# Side-chain choices in a minibinder against a RelE/ParE family toxin

Target sequence: MKNQFKRNVFFYREYFMEFFEPLPDHVKEKITWTLNLIVELERIPTNYFKYITSSSGLYEIRIEYSSNIYRVFSFFDEGNLLVVINGFQKKSNKVPLRKIELAEKLKKNYFDEKENGKHDFIR

Starting binder sequence: MKSKKEEKELYKLYQYIVKDLNDKERVLVKKVLVLQAGPLPFAIMSIRSVPPEKKDEAFKLFEEAVEKLKKAKNKKERIEVFKEFQEKIRKLL

Predicted structure:
């Protein structure tokens, strides 16, 4: 079997696409390119993918285009599955705590749904 | 960092994505990439994540999603189609 993907990927609910759809076309292309690198590369350079220190297993996908900085949060599930969630454009040198807290809640919701066998009942 | 070198890499990446697709899939990729850069590459990434024995089911779900995308009138409807597709694919992972 060819060694084409090193990681599987799943986009949780609407969060990534709601971030992605309003972006300029060149930014969309850069984000798409970065995601394809992340699934293909055996080792991902930290300038593209980095653990968020003091989080509970959150990783940030790091995208930069023409001085604009974007972050997309993700986490791993079984089967080497990268679950992609919310993203945002970074306007300061720090990732806002609120963005990390949202990502933690989304991760919790994902695993709660998986454990309960529930499909998409919106609360 | 960027510019022409990154654009060449992006072009190679798109060519790589379509490389292993059959003719039917390549037609769908062209149609959707002309309209949108976004949903199709991520849908393909999700299909390629599905176990081999479930690929036929995944492609059927993909075809249904593409037909819905053709009818989508705005970004909100496209997001909903993608969300529904991902939810169905999740059951195959």
């Amino acid at each position: 079997m060819k060694n084409q993907f090193k990681r599987n990927v799943f986009f949780y609910r609407e969060y990534f696409m709601e971030f992605f759809e309003p972006l300029p076309d060149h930014v969309k292309e850069k984000i798409t390119w970065t995601l394809n690198l992340i699934v293909e590369l055996e080792r991902i350079p930290t300038n593209y993918f980095k653990y968020i220190t003091s989080s509970s297993g959150l990783y940030e996908i790091r995208i930069e285009y023409s001085s604009n900085i974007y972050r997309v949060f993700s986490f791993f599930d079984e089967g080497n599955l990268l679950v992609v969630i919310n993203g945002f454009q970074k306007k300061s040198n720090k990732v806002p705590l609120r963005k990390i807290e949202l990502a933690e809640k989304l991760k919790k919701n994902y695993f709660d749904e998986k454990e309960n066998g529930k499909h998409d009942f919106i609360r | 960092m960027k510019s022409k070198k990154e654009e060449k890499e992006l072009y190679k990446l798109y060519q790589y994505i379509v490389k292993d697709l059959n003719d039917k899939e390549r037609v769908l990729v062209k149609k959707v990439l002309v309209l949108q850069a976004g949903p199709l590459p991520f849908a393909i990434m999700s299909i390629r994540s599905v176990p081999p024995e479930k690929k036929d089911e995944a492609f059927k779900l993909f075809e249904e999603a593409v037909e819905k995308l053709k009818k989508a009138k705005n970004k909100k409807e496209r997001i909903e189609v993608f969300k529904e597709f991902q939810e169905k694919i999740r059951k195959l992972l």

The target was a RelE/ParE family toxin of a type II toxin-antitoxin system from the Bacteroidota/Chlorobiota group, possibly a single domain of it. All structures and binding outcomes here were predicted by computer, not measured.

The site combined a hydrophobic patch (target F11, F16, M17, F20 and L35), a strand around target V9 and F10, and charged flanks. The 93-residue binder initially set helix 3 on the patch, helix 1 beside target W33, N36 and E40, and helix 5 along a path from target E21 to E113. Each variant was compared with its parent, the best design up to that point.

## Helix 3 and the flanking helices

The binder change I44->A was predicted to destabilize the complex and was not kept. Neither side chain made a lasting contact with the target, so the effect was presumably indirect. Binder Y16 gained packing against target F5, while binder M45 lost target N36.

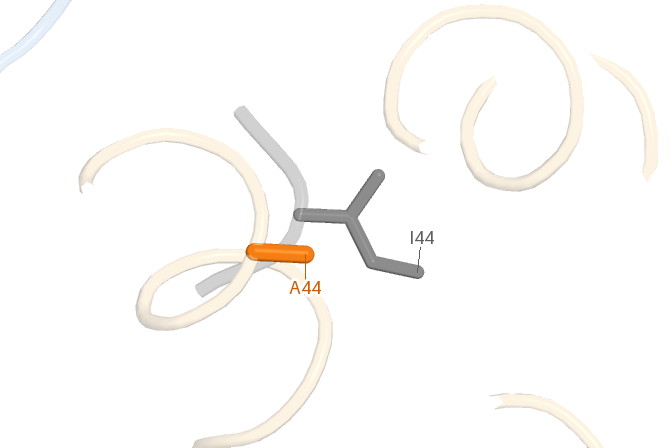
I44->A, with no target residue near enough to draw; close-ups show the old side chain in gray, the new one in orange and any target residues in blue. These views use one predicted model apiece and draw its polar contacts as dashes; some don't hold up in repeat predictions, and the text doesn't count them.

P41->K + F42->I was computed to be favorable, and this variant became the parent. The lysine gave up the proline's contact with target T32. The isoleucine retained target F11, F16, M17, F20 and T32 but not L35, and binder I79 lost target E14. A compact branched side chain may fit the patch more easily than a ring, although neither change was tested alone.

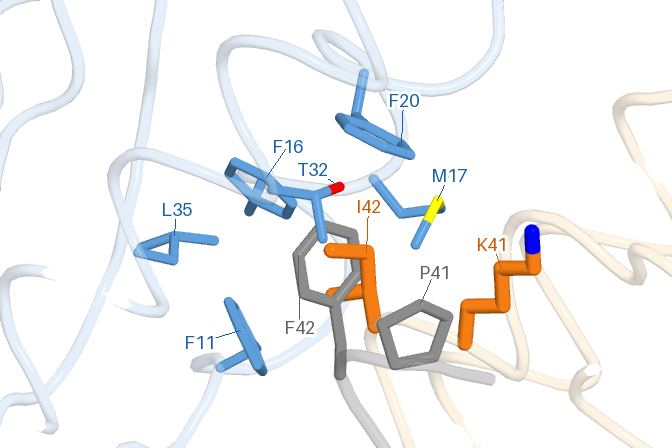
P41->K + F42->I with target F11, F16, M17, F20, T32 and L35.

L93->P was predicted to be strongly deleterious. The binder's terminal leucine had rested on target F10, whereas proline found no steady partner. The binder shifted, and its S49 and R90 lost their hydrogen bonds to the backbone of target V9 and Y110, respectively. New contacts, including a salt bridge from binder R48 to target E40, apparently did not compensate.

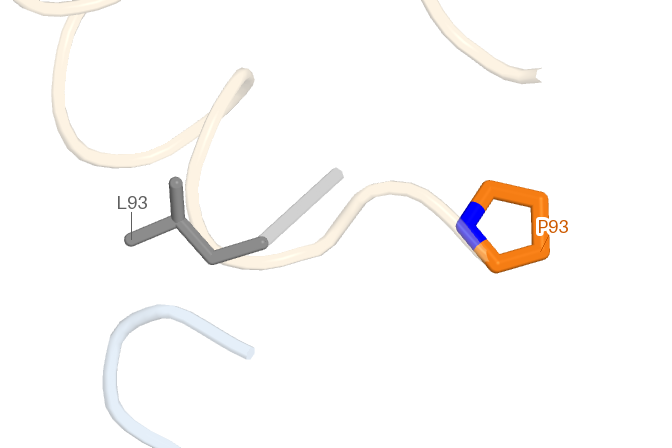
L93->P, with the old binder laid onto the new pose and no target residue within drawing distance.

For I42->V + I79->T, the computed effect was unfavorable. Valine, one carbon smaller, still reached target F11, F16 and F20 but lost M17 and T32. The polar threonine only grazed target M17, E18 and E21, against which binder I79 had packed. Either loss of nonpolar surface could have been responsible.

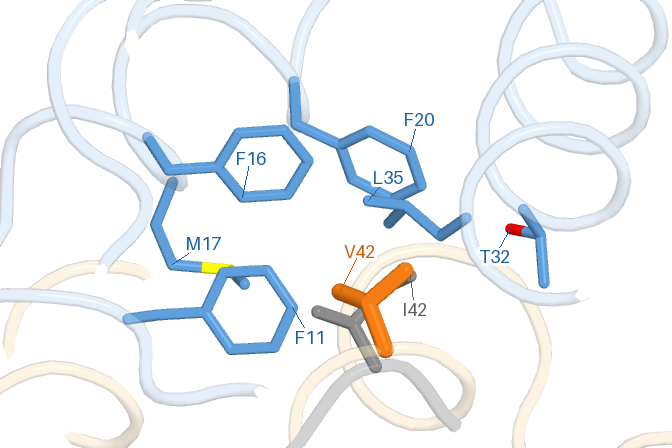
I42->V with target F11, F16, M17, F20, T32 and L35.

S46->V + L93->F was predicted to destabilize the complex. Valine settled against target F11, which serine had only brushed, but phenylalanine did not keep the leucine's hold on target F10. The binder moved, and its R90 parted from target Y110 and E113. Together with the proline variant, this suggested that binder L93 helped seat the end of helix 5.

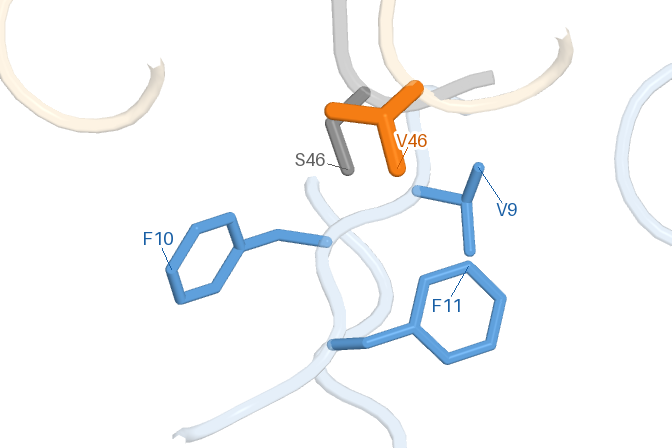
S46->V beside target V9, F10 and F11.

The change L13->F was predicted to be neutral, so the parent stayed. Leucine had lightly touched target N36, while the ring lay against both N36 and F5. Binder R48 gained hydrogen bonds to target N8 and the R7 backbone, but binder E9 approached the like charge of target E40, which may have offset the gains.

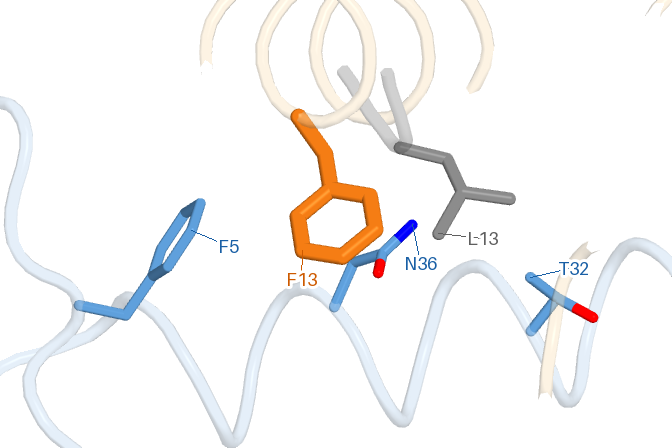
L13->F with target F5, T32 and N36.

P51->S + R78->K was computed to be highly unfavorable. Binder position 51 had no steady target contact in either form. Binder R78 had formed a salt bridge with target E21, which lysine, equally charged but shorter, scarcely reached. Packing on target V9, F10 and E14 also disappeared. The broken bridge was a plausible cause, but a loop loosened by losing its proline could have contributed.

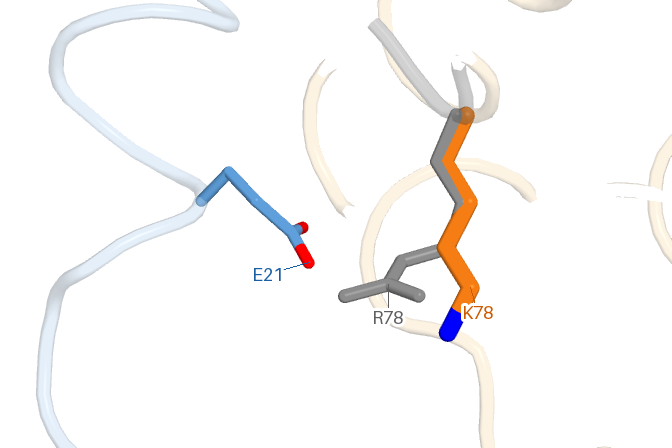
R78->K beside target E21.

I44->A, now made in the parent carrying K41 and I42, was predicted to be beneficial and was carried forward. Position 44 again held no target residue, and binder M45 lost its packing on target V9, so the contacts did not explain the gain. The same change had thus given opposite results in different backgrounds.

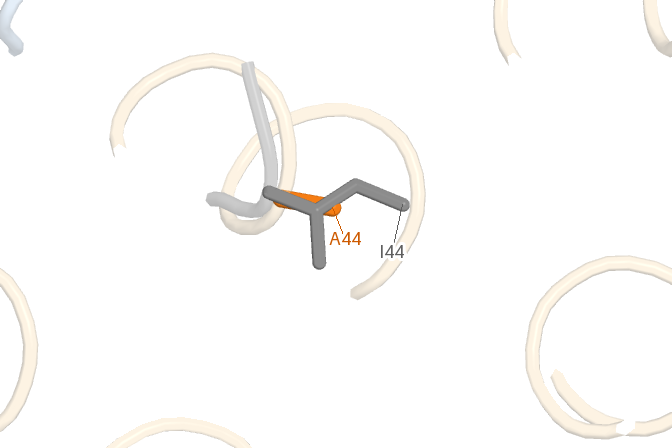
I44->A, with no target residue close enough to show.

## The hydrophobic patch and its rim

I42->F + R48->Y was predicted to destabilize the complex severely. The binder changed position, and the restored phenylalanine left target F16 and F20 for N36 and V39. Tyrosine lost the arginine's packing on target F5 and merely skimmed N8, while the hydrogen bond from binder S49 to target V9 broke. Added bulk at either position may have displaced helix 3.

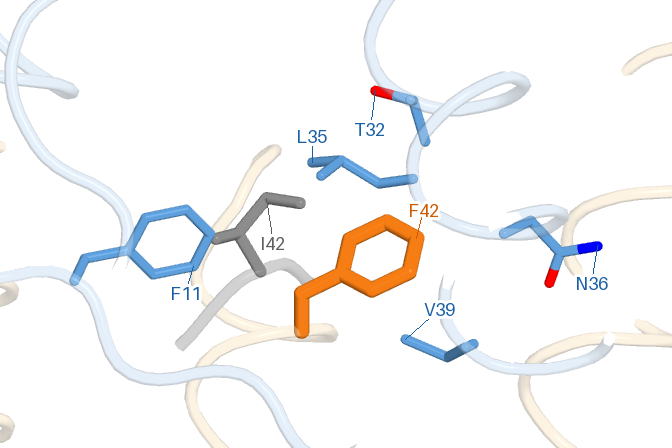
I42->F with target F11, T32, L35, N36 and V39, the old binder laid onto the new pose.

The pair Y16->L + R48->T was computed to be unfavorable. Both positions still contacted target F5, but leucine no longer reached target V39 as tyrosine had. That pointed to the shorter side chain at binder position 16, without excluding a cost from threonine.

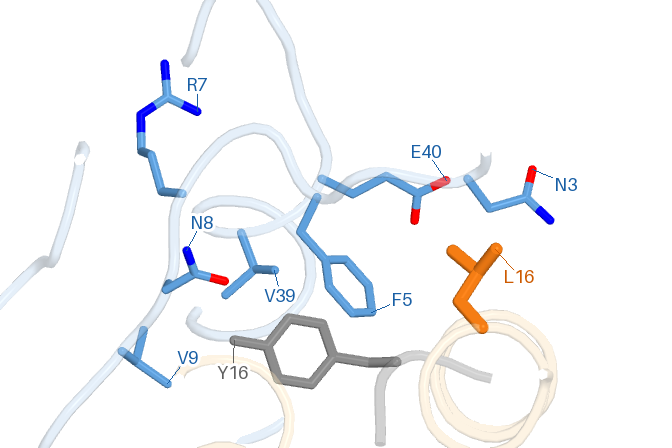
Y16->L among target residues including F5, V9, V39 and E40.

V34->A, in binder helix 2, was predicted to be neutral and was not adopted at this stage. Neither valine nor alanine engaged the target, consistent with a tolerant position outside the interface.

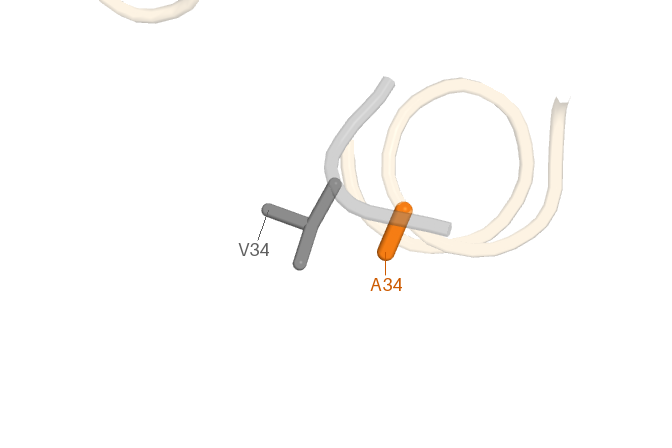
V34->A, with no target residue near enough to appear.

P39->A was predicted to stabilize the complex greatly, giving a new parent. Proline had lain against target M17, whereas alanine met F20. Binder helix 1 also gained contacts: E9 hydrogen-bonded to target N36, K12 formed a salt bridge with target E40, and Q15 met target F5. Binder I79 and F82 lost target M17 and F11, respectively. Removing the rigid proline ring may have let the helices settle differently on the site.

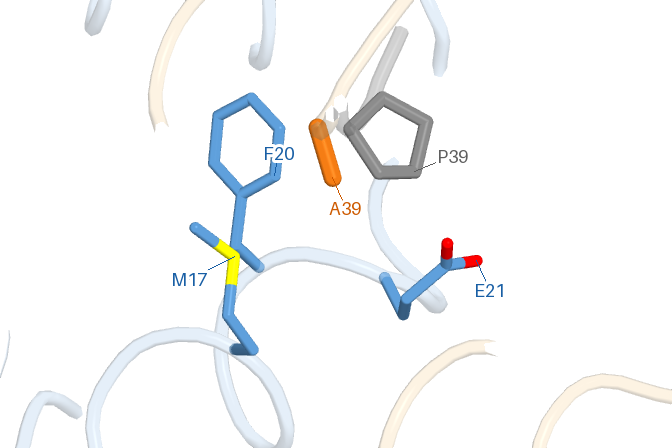
P39->A with target M17, F20 and E21.

## The target strand and the binder's supporting structure

S49->M + K75->M was predicted to be severely deleterious. The variant could not be placed reliably on the target, so its contacts were unknown. In the parent, S49 had packed against target N8 and hydrogen-bonded to the V9 backbone, while K75 only brushed target E21 and P22. Methionine is larger than serine and lacks its hydroxyl, making position 49 the likelier, though unproven, cause.

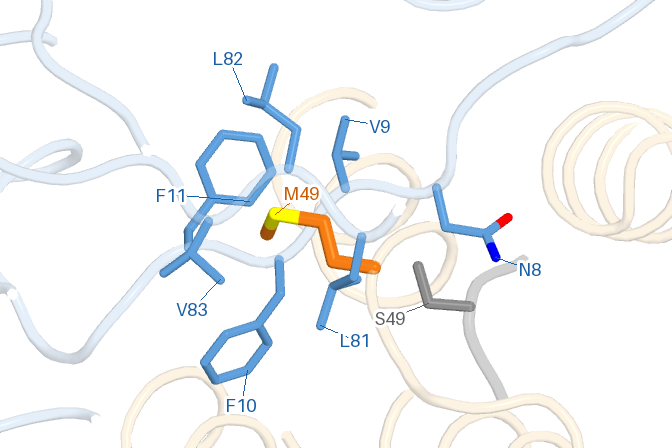
S49->M laid onto the parent's pose, with target N8 to F11 and L81 to V83.

Q36->G was computed to be very unfavorable, although neither residue at this binder loop position had a steady target contact. The binder shifted, and its E9 lost target W33 and N36, while its Y16 and I79 gained contacts. Glycine allows much more backbone freedom and may have loosened the loop leading into helix 3.

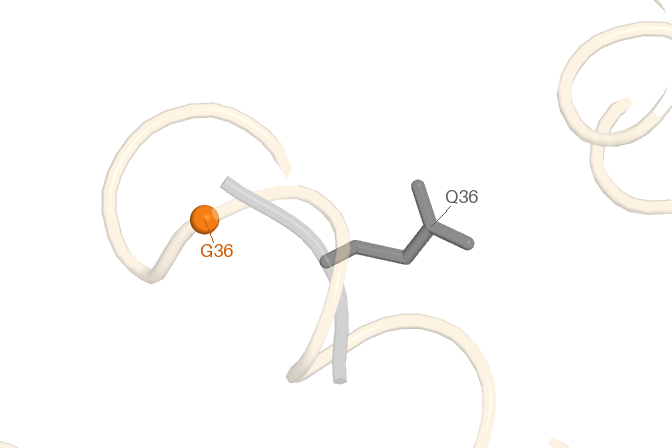
Q36->G, with the old binder laid onto the new pose and no target residue close enough to draw.

Together, E25->Q + R26->K + V34->A + R48->P were predicted to be beneficial, and all were kept. The three helix 2 positions made no lasting target contact, and proline traded the arginine's packing on target F5 for a glancing touch of N8. Binder I79 and F82 regained target M17 and F11, while binder E9, Y16 and A39 lost contacts with target N36, R7 and F20, respectively. Helix 5 may have sat better, but no single change could be credited.

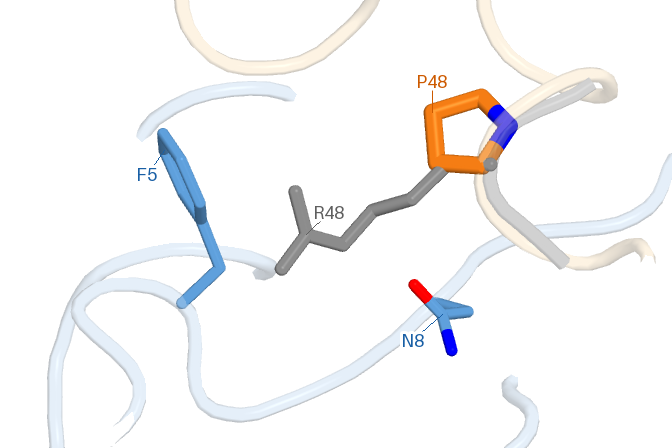
R48->P with target F5 and N8.

With M45->V, the predicted effect was deleterious. Methionine had spanned target V9 and L35, whereas valine touched V9 and F11. Binder Y16 gained a hydrogen bond to target N8 and binder K19 met target F5, but methionine's long, flexible reach seemed to matter more.

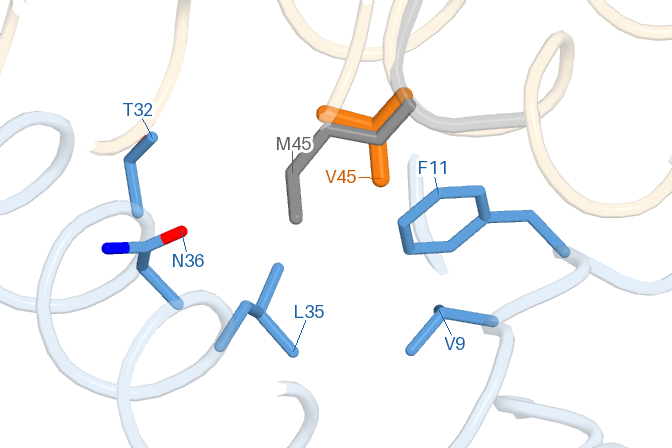
M45->V with target V9, F11, T32, L35 and N36.

Y16->M was predicted to destabilize the complex markedly. Tyrosine had packed against target F5 and V39 and hydrogen-bonded to the V9 backbone; methionine kept only V39. Gains elsewhere, including a salt bridge from binder K83 to target E14, did not make up the difference. Like the earlier leucine, methionine lacked the ring and hydroxyl that probably suited this position.

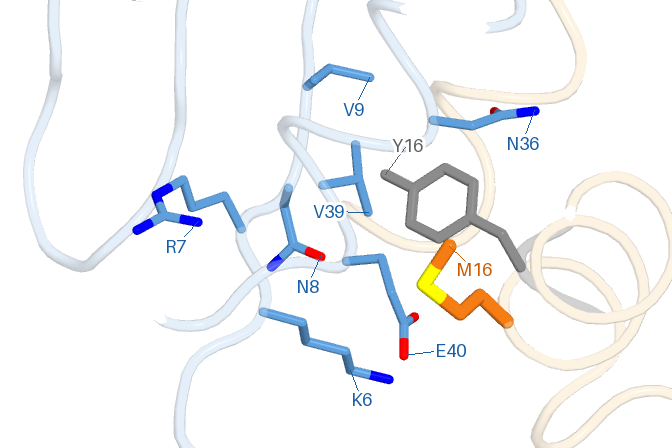
Y16->M among target residues including N8, V9, V39 and E40.

## The interface as a whole

The best design carried E25->Q + R26->K + V34->A + P39->A + P41->K + F42->I + I44->A + R48->P. It was computed to be far more favorable than the start, with a confidently modelled interface.

Final binder sequence: MKSKKEEKELYKLYQYIVKDLNDKQKVLVKKVLALQAGALKIAAMSIPSVPPEKKDEAFKLFEEAVEKLKKAKNKKERIEVFKEFQEKIRKLL

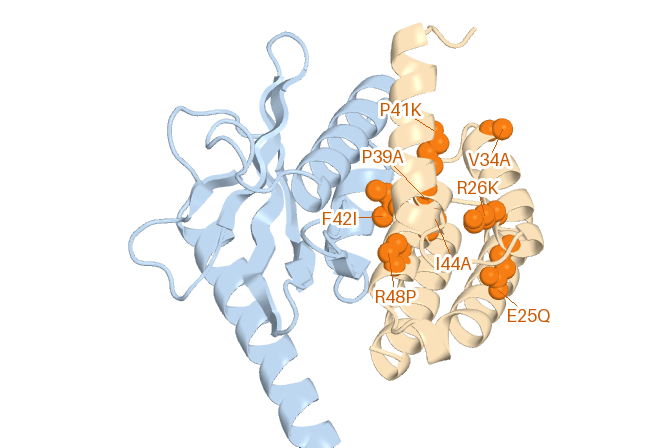
The final complex, with the target in pale blue, the binder in pale orange and side chains that differ from the start as orange spheres.

At the center, the predictions favored a medium-sized branched hydrophobe, isoleucine, at binder position 42 against target F11, F16, M17 and F20, although it was never varied alone. They also favored alanine over proline at 39, and a long methionine at 45 reaching target V9 and L35. Binder Y16 and S49 offered hydroxyl-bearing side chains to the backbone of target V9, with the tyrosine also covering target F5 and V39.

Along helix 5 and its tail, the favored designs kept arginine at 78 for target E21, nonpolar I79 and F82 for target M17, and leucine at 93 for target F10. Binder R90 held target Y110 and E113, though it and F82 went untested.

The predictions argued against glycine at binder position 36, proline at 93, valine at 45 and removal of the ring at 16. With less certainty, because those changes came in pairs, they also argued against bulk at 49 and shorter side chains at 42, 78 or 79. Positions away from the target, such as 44, were best judged anew in each parent.